# Tuning an antibody against an IDEAL domain-containing protein

The target was an IDEAL domain-containing protein, or possibly one domain of it. Its binding site spanned a set of strands, their connecting loops and a neighboring helical surface.

Target sequence: MHPEVDDFIEVTSEAHPQNGLIGRVVAASLNKVTVNLYGSEVILSESLIRVRAKLGTRAHALLNLKSMMWDMDSLDDIGLYVLMDIALWMRDYDWCKEIYQRMVKAG

Starting antibody Fv: VH: EVQLLESGGGLVQPGGSLRLSCAASGFTLSKYAMSWVRQAPGKGLEWVSSIQPPRGPTYYADSVKGRFTISRDNSKNTLYLQMNSLRAEDTAVYYCARNSGGPFYYPYGREVWGQGTTVTVSS VL: QAVLTQPASLSASPGASASLTCTLRSGLDVGDYGIYWYQQKPGSPPQYLLRYLSDSNKQQGSGVPSRFSGSKDASANAGILLISGLQSEDEADYYCMIQYDNGKVFGGGTKLTVL

Structure prediction before any mutation:
């Protein structure tokens, strides 16, 4: 599936230092994409990535919701459970740990 | 409000060491890419180092590789720059900066800079 | 060859517009890069002005007036910072930056004089 602007992608090259991270496509051309990875804009070959969520899908809406719920200190318990499911789906295990620690403090 | 406050600058002899700190408030530092940028007196801006979430990787300008180490302490919400084998050309104001955006969302979160801390390397 | 090239200085009259260029070296395509712009006044830290990738993907810095805007000139392989309605307080050094090669690269800066 060809990555397009605003799609979410995952870095899939084991040799790449950011392997496994999910980012948002900010520009696309024939064989490469520019991706926002946590505020870093990185140019990646299409061979190093896969499309994780196309714009206009439920998966995309859930990942976009994660970015809008960025400030975990403002979330109640229900919001934290939703966020944990998103973080697990993304394989963001450091974020899962942070969310879990917040859930323990709240409860 | 989002703030970055650098500290740890000072006067140091060539070959010496110094650790800069950047205390973050108003946001969770570990969720953003963070950078150190320096400016020598009367000169332009020069990128020094960056650290990516969640646990690295780290990147360095060629001029500082092997001598400087960027790190963070998430429990203190603080970024560090360990500077070893300092040289006269390392004399500069050092700025801490949070890169724009969030984990996936662009343009979520704006770039933020600190006020800087001055490092002088002189005999 | 420098990755980013900016003219060293530019002068313009109050009320006029200034167009500051940031040219990428041969082999890089300006279309692939978000172009970041910063203003720095003497004795002060740099201030983030804006980032421009495209008209649908741009960000204005907090509190930055709309008379500051970004664009690109693809034929010149350059990012552009446009400052309209120039005011005396716009006199400053202006830097561009791109995220490149896992780091950041700054242009040499342009000193804007408002006469």
């Amino acid at each position: 599936m060809h990555p397009e602007v605003d799609d979410f992608i995952e870095v899939t090259s084991e040799a790449h230092p950011q392997n496994g991270l999910i980012g948002r496509v900010v520009a696309a051309s024939l064989n490469k994409v520019t991706v926002n990875l946590y505020g870093s804009e990185v140019i990646l070959s299409e061979s190093l990535i896969r499309v994780r969520a196309k714009l206009g899908t439920r998966a995309h809406a859930l990942l976009n919701l994660k970015s809008m719920m960025w400030d975990m200190d403002s979330l109640d318990d229900i919001g934290l459970y939703v966020l944990m499911d998103i973080a697990l789906w993304m394989r963001d295990y450091d974020w899962c740990k942070e969310i879990y620690q917040r859930m323990v403090k709240a409860g | 409000e989002v703030q970055l406050l650098e500290s740890g600058g000072g006067l140091v002899q060539p070959g010496g060491s110094l650790r800069l700190s950047c205390a973050a408030s108003g946001f969770t530092l570990s969720k953003y890419a963070m950078s150190w940028v320096r400016q020598a007196p009367g000169k332009g801006l020069e990128w020094v180092s960056s650290i990516q979430p969640p646990r690295g990787p780290t990147y360095y300008a060629d001029s500082v590789k092997g001598r400087f180490t960027i790190s963070r302490d998430n429990s203190k919400n603080t970024l560090y720059l360990q500077m070893n084998s300092l040289r006269a050309e390392d004399t500069a104001v050092y700025y801490c900066a949070r890169n724009s955006g969030g984990p996936f969302y662009y343009p979520y979160g704006r770039e933020v800079w600190g006020q800087g801390t001055t490092v002088t390397v002189s005999s | 060859q420098a990755v980013l090239t900016q003219p060293a200085s530019l002068s313009a009259s109050p009320g006029a517009s200034a167009s500051l260029t940031c040219t990428l070296r041969s082999g890089l395509d300006v279309g692939d890069y978000g172009i970041y712009w910063y203003q720095q006044k003497p004795g002060s830290p740099p201030q983030y002005l804006l980032r421009y990738l495209s008209d649908s993907n741009k960000q204005q810095g907090s509190g930055v007036p709309s008379r500051f805007s970004g664009s690109k000139d693809a034929s010149a392989n350059a990012g552009i910072l446009l400052i309209s309605g120039l005011q005396s307080e716009d006199e400053a050094d202006y830097y561009c930056m791109i995220q490149y090669d896992n780091g950041k690269v700054f242009g040499g800066g342009t000193k804007l004089t408002v006469l």

All structures and binding outcomes described here were predicted by computer, not measured. Numbering runs sequentially along each chain. Antibody residues are marked VH or VL, and unmarked residues belong to the target. Each variant was made from, and compared with, the best design so far, called the working design.

## CDR-L3 and the Gly39–Glu41 stretch

VL Q99G removed a glutamine that hydrogen-bonded to the backbone of the target's Gly39 and Glu41 and lay against Ser40 and Glu41. Predicted affinity went down, and the starting design was retained. The variant could not be placed on the target with confidence, so its contacts were unknown. Glycine may have left a gap or made the loop too flexible.

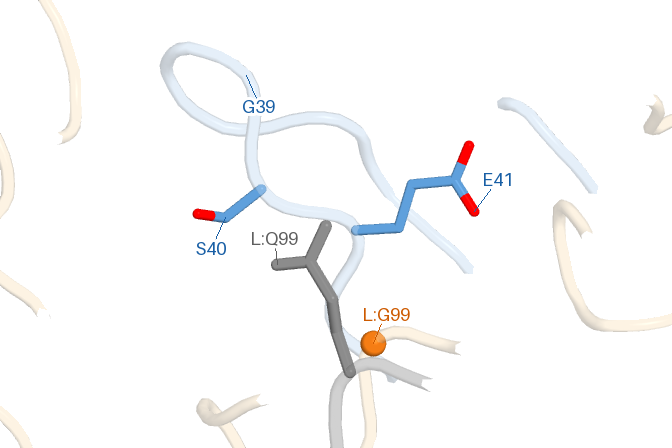
VL Q99G beside target Gly39, Ser40 and Glu41, with the old side chain in gray, the new residue in orange and target residues in blue. Here and below, any dashes link polar atoms that lie close in one sampled model; a bond that most other predictions lack is treated as absent in the text.

## The edges of CDR-H1 and CDR-H2

VH S30N replaced a serine that had no stable contact with the target. It rendered the binder neither more nor less potent in the prediction and was set aside. The asparagine found no partner either, which probably explains the result, although VH Asn99 lost its hydrogen bond to Gly39.

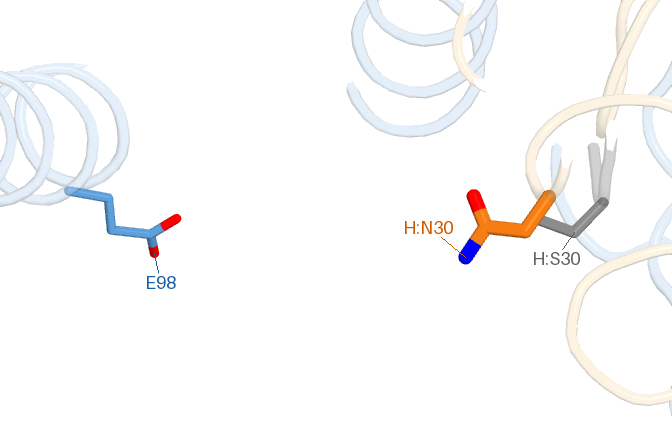
VH S30N, shown with target Glu98.

VH R55T exchanged an arginine, also without a lasting contact, for threonine. Modelled binding strength seemed level with the working design, so arginine stayed. Threonine did not engage the target, while VH Ala33 lost its backbone hydrogen bond with Tyr38 and VH Asn99 let go of Gly39. Those contacts apparently contributed little.

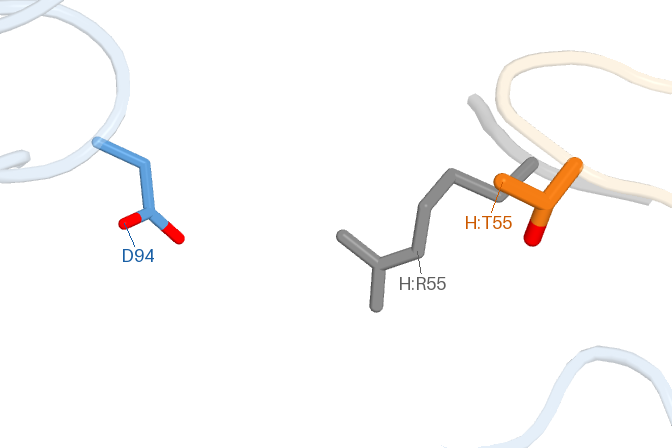
VH R55T, shown with target Asp94.

## Heavy-chain loops facing Tyr38, Trp70 and Pro17

VH P103M replaced a CDR-H3 proline that rested on the target's Tyr38 and Trp70. Predicted binding far surpassed that of the working design, and the substitution was carried forward. Methionine kept both aromatic partners, reached Lys66 and formed a backbone-to-backbone hydrogen bond with Tyr38. Proline lacks an amide hydrogen and restricts the backbone, so removing it plausibly let the loop pair with the target while keeping a hydrophobic contact.

Elsewhere, VH Lys31 gained a salt bridge with Glu98, VH Pro54 met Tyr38, and VH Arg55 bonded to the Pro17 backbone. VH Ala33 gave up its bond with Tyr38, and VH Asn99 its packing against Gly39.

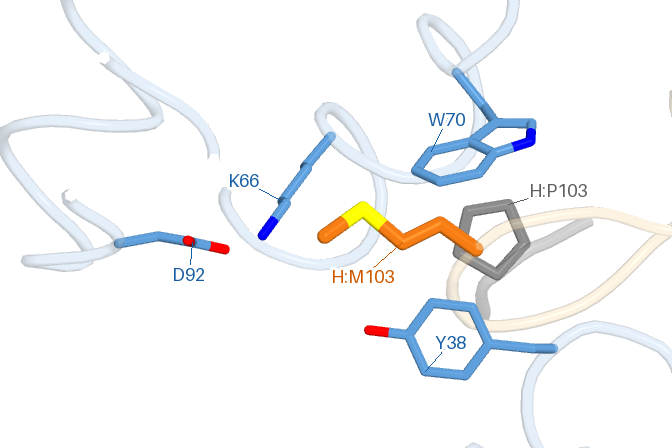
VH P103M, shown with target Tyr38, Lys66, Trp70 and Asp92.

VH P57L changed a CDR-H2 proline that sat against the target's Pro17. Predicted affinity went up, and this variant became the working design. Leucine touched the same residue, while the VH Lys31 salt bridge disappeared, as did the packing of VH Tyr105 against Arg24 and VH Tyr106 against Asn36. These contacts do not explain the gain.

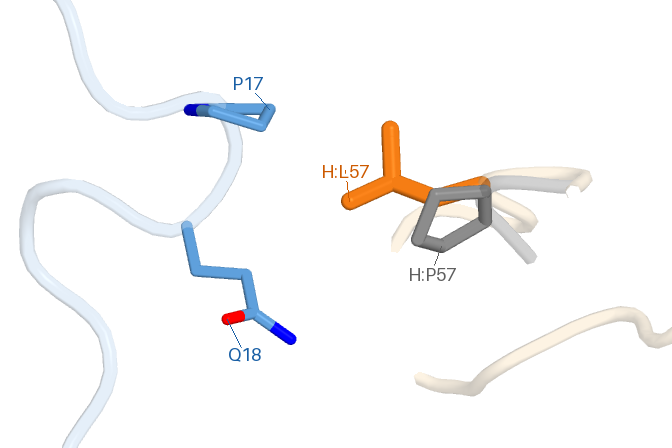
VH P57L, shown with target Pro17 and Gln18.

## CDR-H3 between strands and helix

VH Y105T shortened a tyrosine that leaned on the target's Asn36 and hydrogen-bonded to it through the backbone. The substitution left the binder's computed potency about the same and was not kept. Threonine only grazed Ser67 and Met68, and VL Gln99 lost contact with Gly39 and Ser40. The ring's packing against Asn36 therefore seemed dispensable.

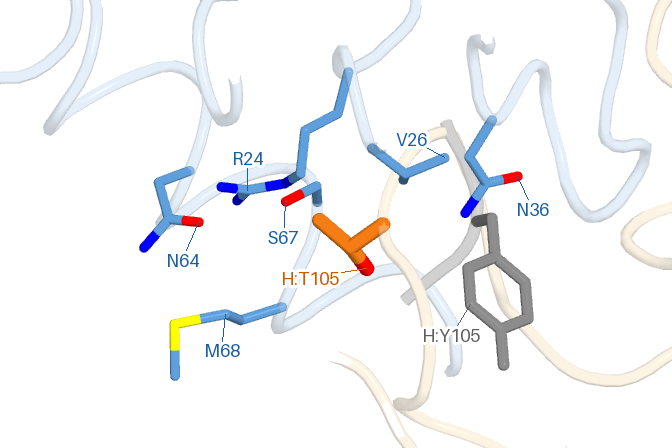
VH Y105T, shown with target residues including Arg24, Asn36, Ser67 and Met68.

VH Y106T altered the next tyrosine, which only brushed Arg24 and Asn64. Predicted binding strength seemed level with the working design, which was left as it was. Threonine made no consistent contact, but there had probably been little to lose.

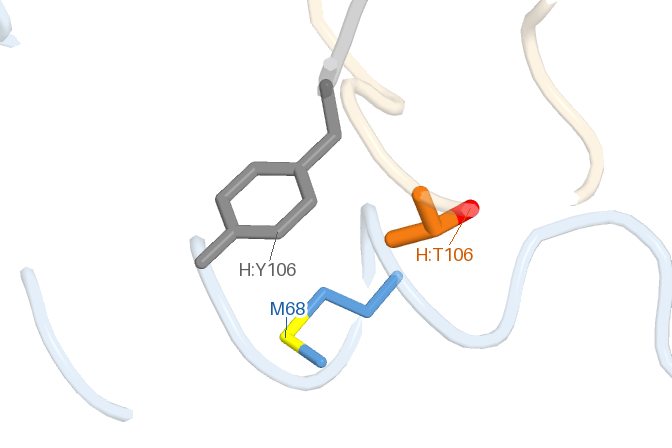
VH Y106T with target Met68, the old binder laid onto the new pose.

VH F104E put a negative charge in place of a phenylalanine nestled against the target's Phe8, Ile22, Gly23, Leu63 and Ser67. Modelled binding resembled that of the working design, and phenylalanine stayed. Glutamate found no steady partner and the antibody shifted, with the VH Thr28 backbone bonding to Asp71 and VH Tyr105 no longer resting on Asn36. Leaving a largely hydrophobic patch is usually costly, so the new pose may have compensated.

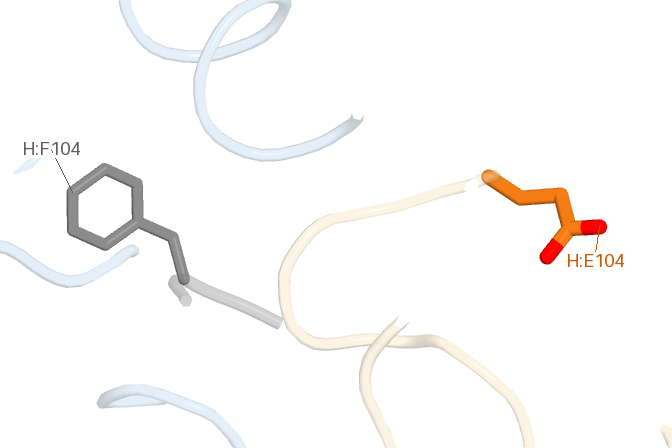
VH F104E, with the old binder laid onto the new pose.

VH M103F swapped the methionine, by then lying against Tyr38, Ser67 and Trp70, for an aromatic residue. Predicted affinity stayed about the same, so methionine remained. Phenylalanine covered the same residues, while VH Thr28 gained a hydrogen bond to Asp71 and VL Gln99 lost one to Gly39. The position appeared to accept either a flexible or an aromatic hydrophobic side chain in place of proline.

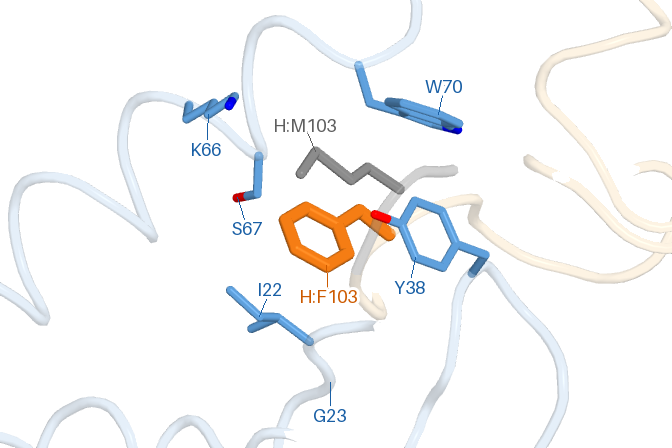
VH M103F, shown with target residues including Tyr38, Ser67 and Trp70.

## Along CDR-H1

VH G26R added a long, positive side chain where glycine had made no regular contact. This made the binder neither more nor less potent in the model, and it was not adopted. Arginine just reached Asp73, probably too loosely for the opposite charges to matter. VH Lys31 regained its salt bridge with Glu98, and VH Tyr105 moved its packing from Asn36 to Arg24.

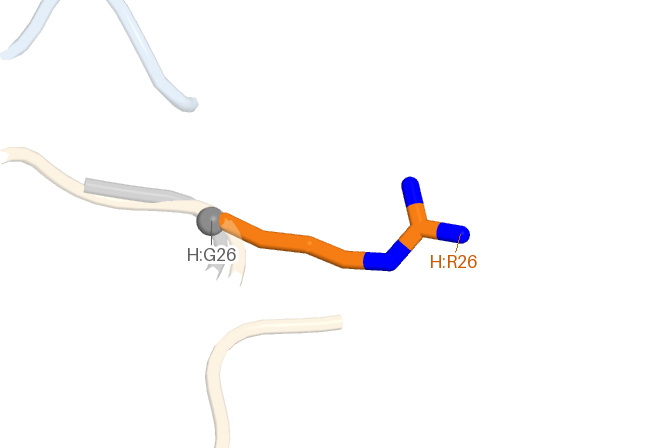
VH G26R, with the old binder superimposed on the new pose.

VH A33V enlarged an alanine that lightly touched the target's Tyr38 and Ser40. Computed binding strength seemed higher than for the working design, and valine was carried forward. It settled against Gly39 and Ser40, suggesting that its extra methyl groups filled space that alanine had left open.

The backbones of VH Thr28, VH Met103 and VH Phe104 also gained hydrogen bonds to Asp73, Asp71 and Arg24, respectively, which may have helped. Packing was lost between VH Tyr105 and Asn36, and between VL Gln99 and Ser40.

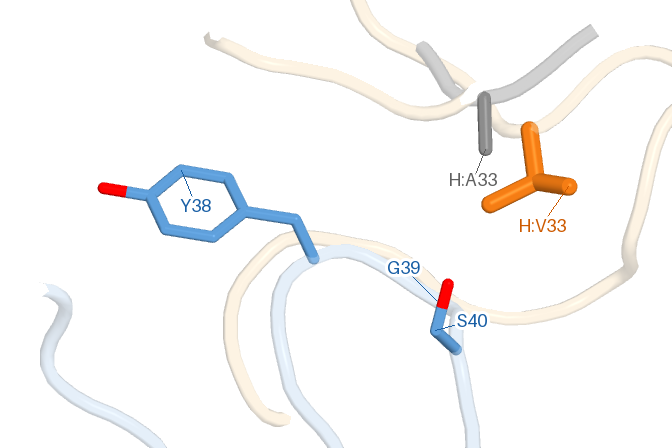
VH A33V, shown with target Tyr38, Gly39 and Ser40.

## The CDR-H3 flank and the light-chain loops

VH Y108W widened the ring of a tyrosine that rested on the target's Ser74. Predicted binding resembled that of the working design, so tyrosine was kept. Tryptophan also lay against Ser74, and its larger surface apparently found nothing more to hold.

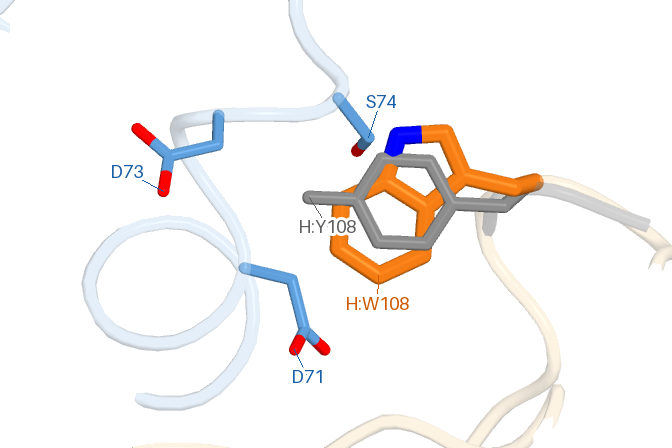
VH Y108W, shown with target Asp71, Asp73 and Ser74.

VL G31F placed a ring on a CDR-L1 glycine that skimmed Ala27. Expected affinity was essentially unchanged, and the substitution was dropped. Phenylalanine made only glancing contact with Ala27 and Ala28, probably burying too little surface to help.

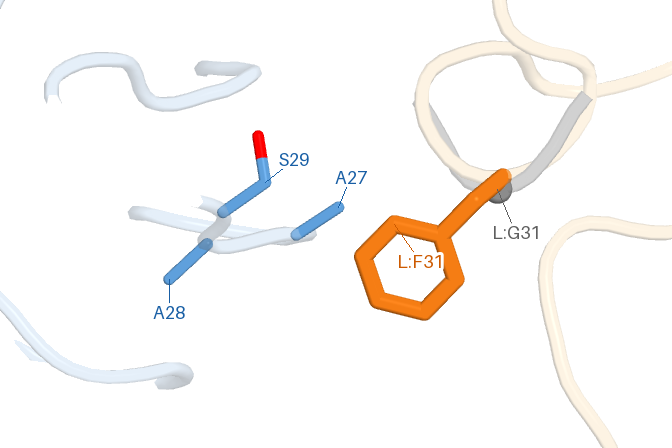
VL G31F, shown with target Ala27, Ala28 and Ser29.

VL Q99W replaced the CDR-L3 glutamine, which still bonded to the Gly39 and Glu41 backbone and pressed against Glu41. It left predicted potency about where it was, and glutamine stayed. Tryptophan lacked those hydrogen bonds but covered Ser40 and Glu41, while VH Tyr106 came to rest on Glu41 and VH Tyr108 left Ser74. Taken with the glycine variant, this suggested that occupying the space mattered more than the particular bonds.

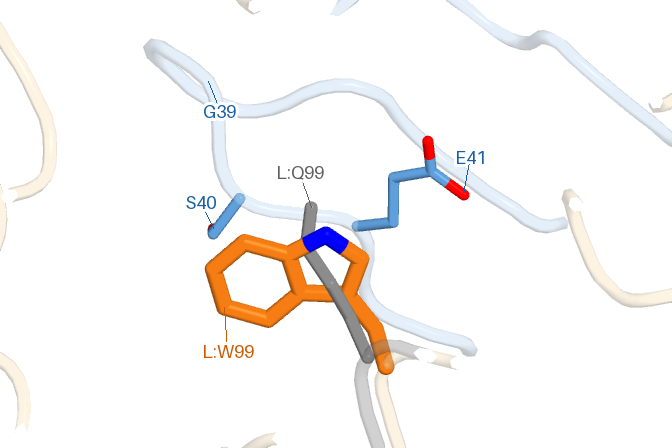
VL Q99W, shown with target Gly39, Ser40 and Glu41.

## The interface as a whole

The best design combined VH P103M, VH P57L and VH A33V. It was predicted to bind far better than the starting antibody, and its interface was modelled with confidence.

Final sequence: VH: EVQLLESGGGLVQPGGSLRLSCAASGFTLSKYVMSWVRQAPGKGLEWVSSIQPPRGLTYYADSVKGRFTISRDNSKNTLYLQMNSLRAEDTAVYYCARNSGGMFYYPYGREVWGQGTTVTVSS VL: QAVLTQPASLSASPGASASLTCTLRSGLDVGDYGIYWYQQKPGSPPQYLLRYLSDSNKQQGSGVPSRFSGSKDASANAGILLISGLQSEDEADYYCMIQYDNGKVFGGGTKLTVL

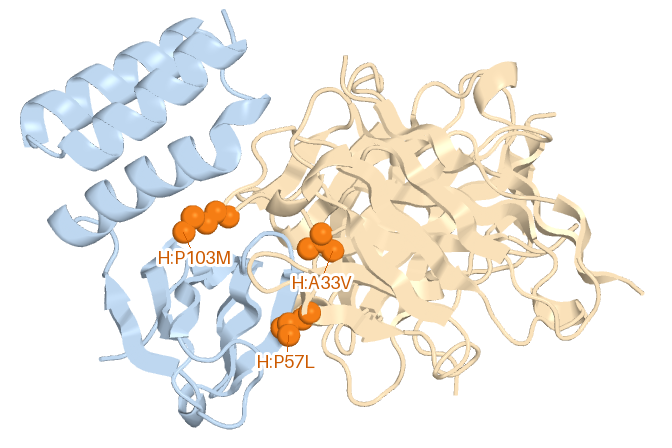
The final complex, with the target in pale blue, the binder in pale orange and the side chains that differ from the start as orange spheres.

The predictions favored a close fit around the target's Tyr38, Gly39 and Ser40. That meant a sizeable hydrophobic residue at VH 103, methionine or phenylalanine, against Tyr38 and Trp70, and a small branched valine at VH 33 against Gly39 and Ser40. They also favored a substantial side chain at VL 99 beside Glu41 and, for unclear reasons, leucine at VH 57 beside Pro17. Salt bridges from VL Asp32 to Lys32 and from VL Arg51 to Glu41 appeared in both the starting and final models, but were not tested.

Added bulk at loosely touching edges brought no predicted benefit, and the aromatic residues at VH 104 to 106 could each be replaced with little change. The choices to avoid, by these predictions, were proline at VH 103 or VH 57 and glycine at VL 99.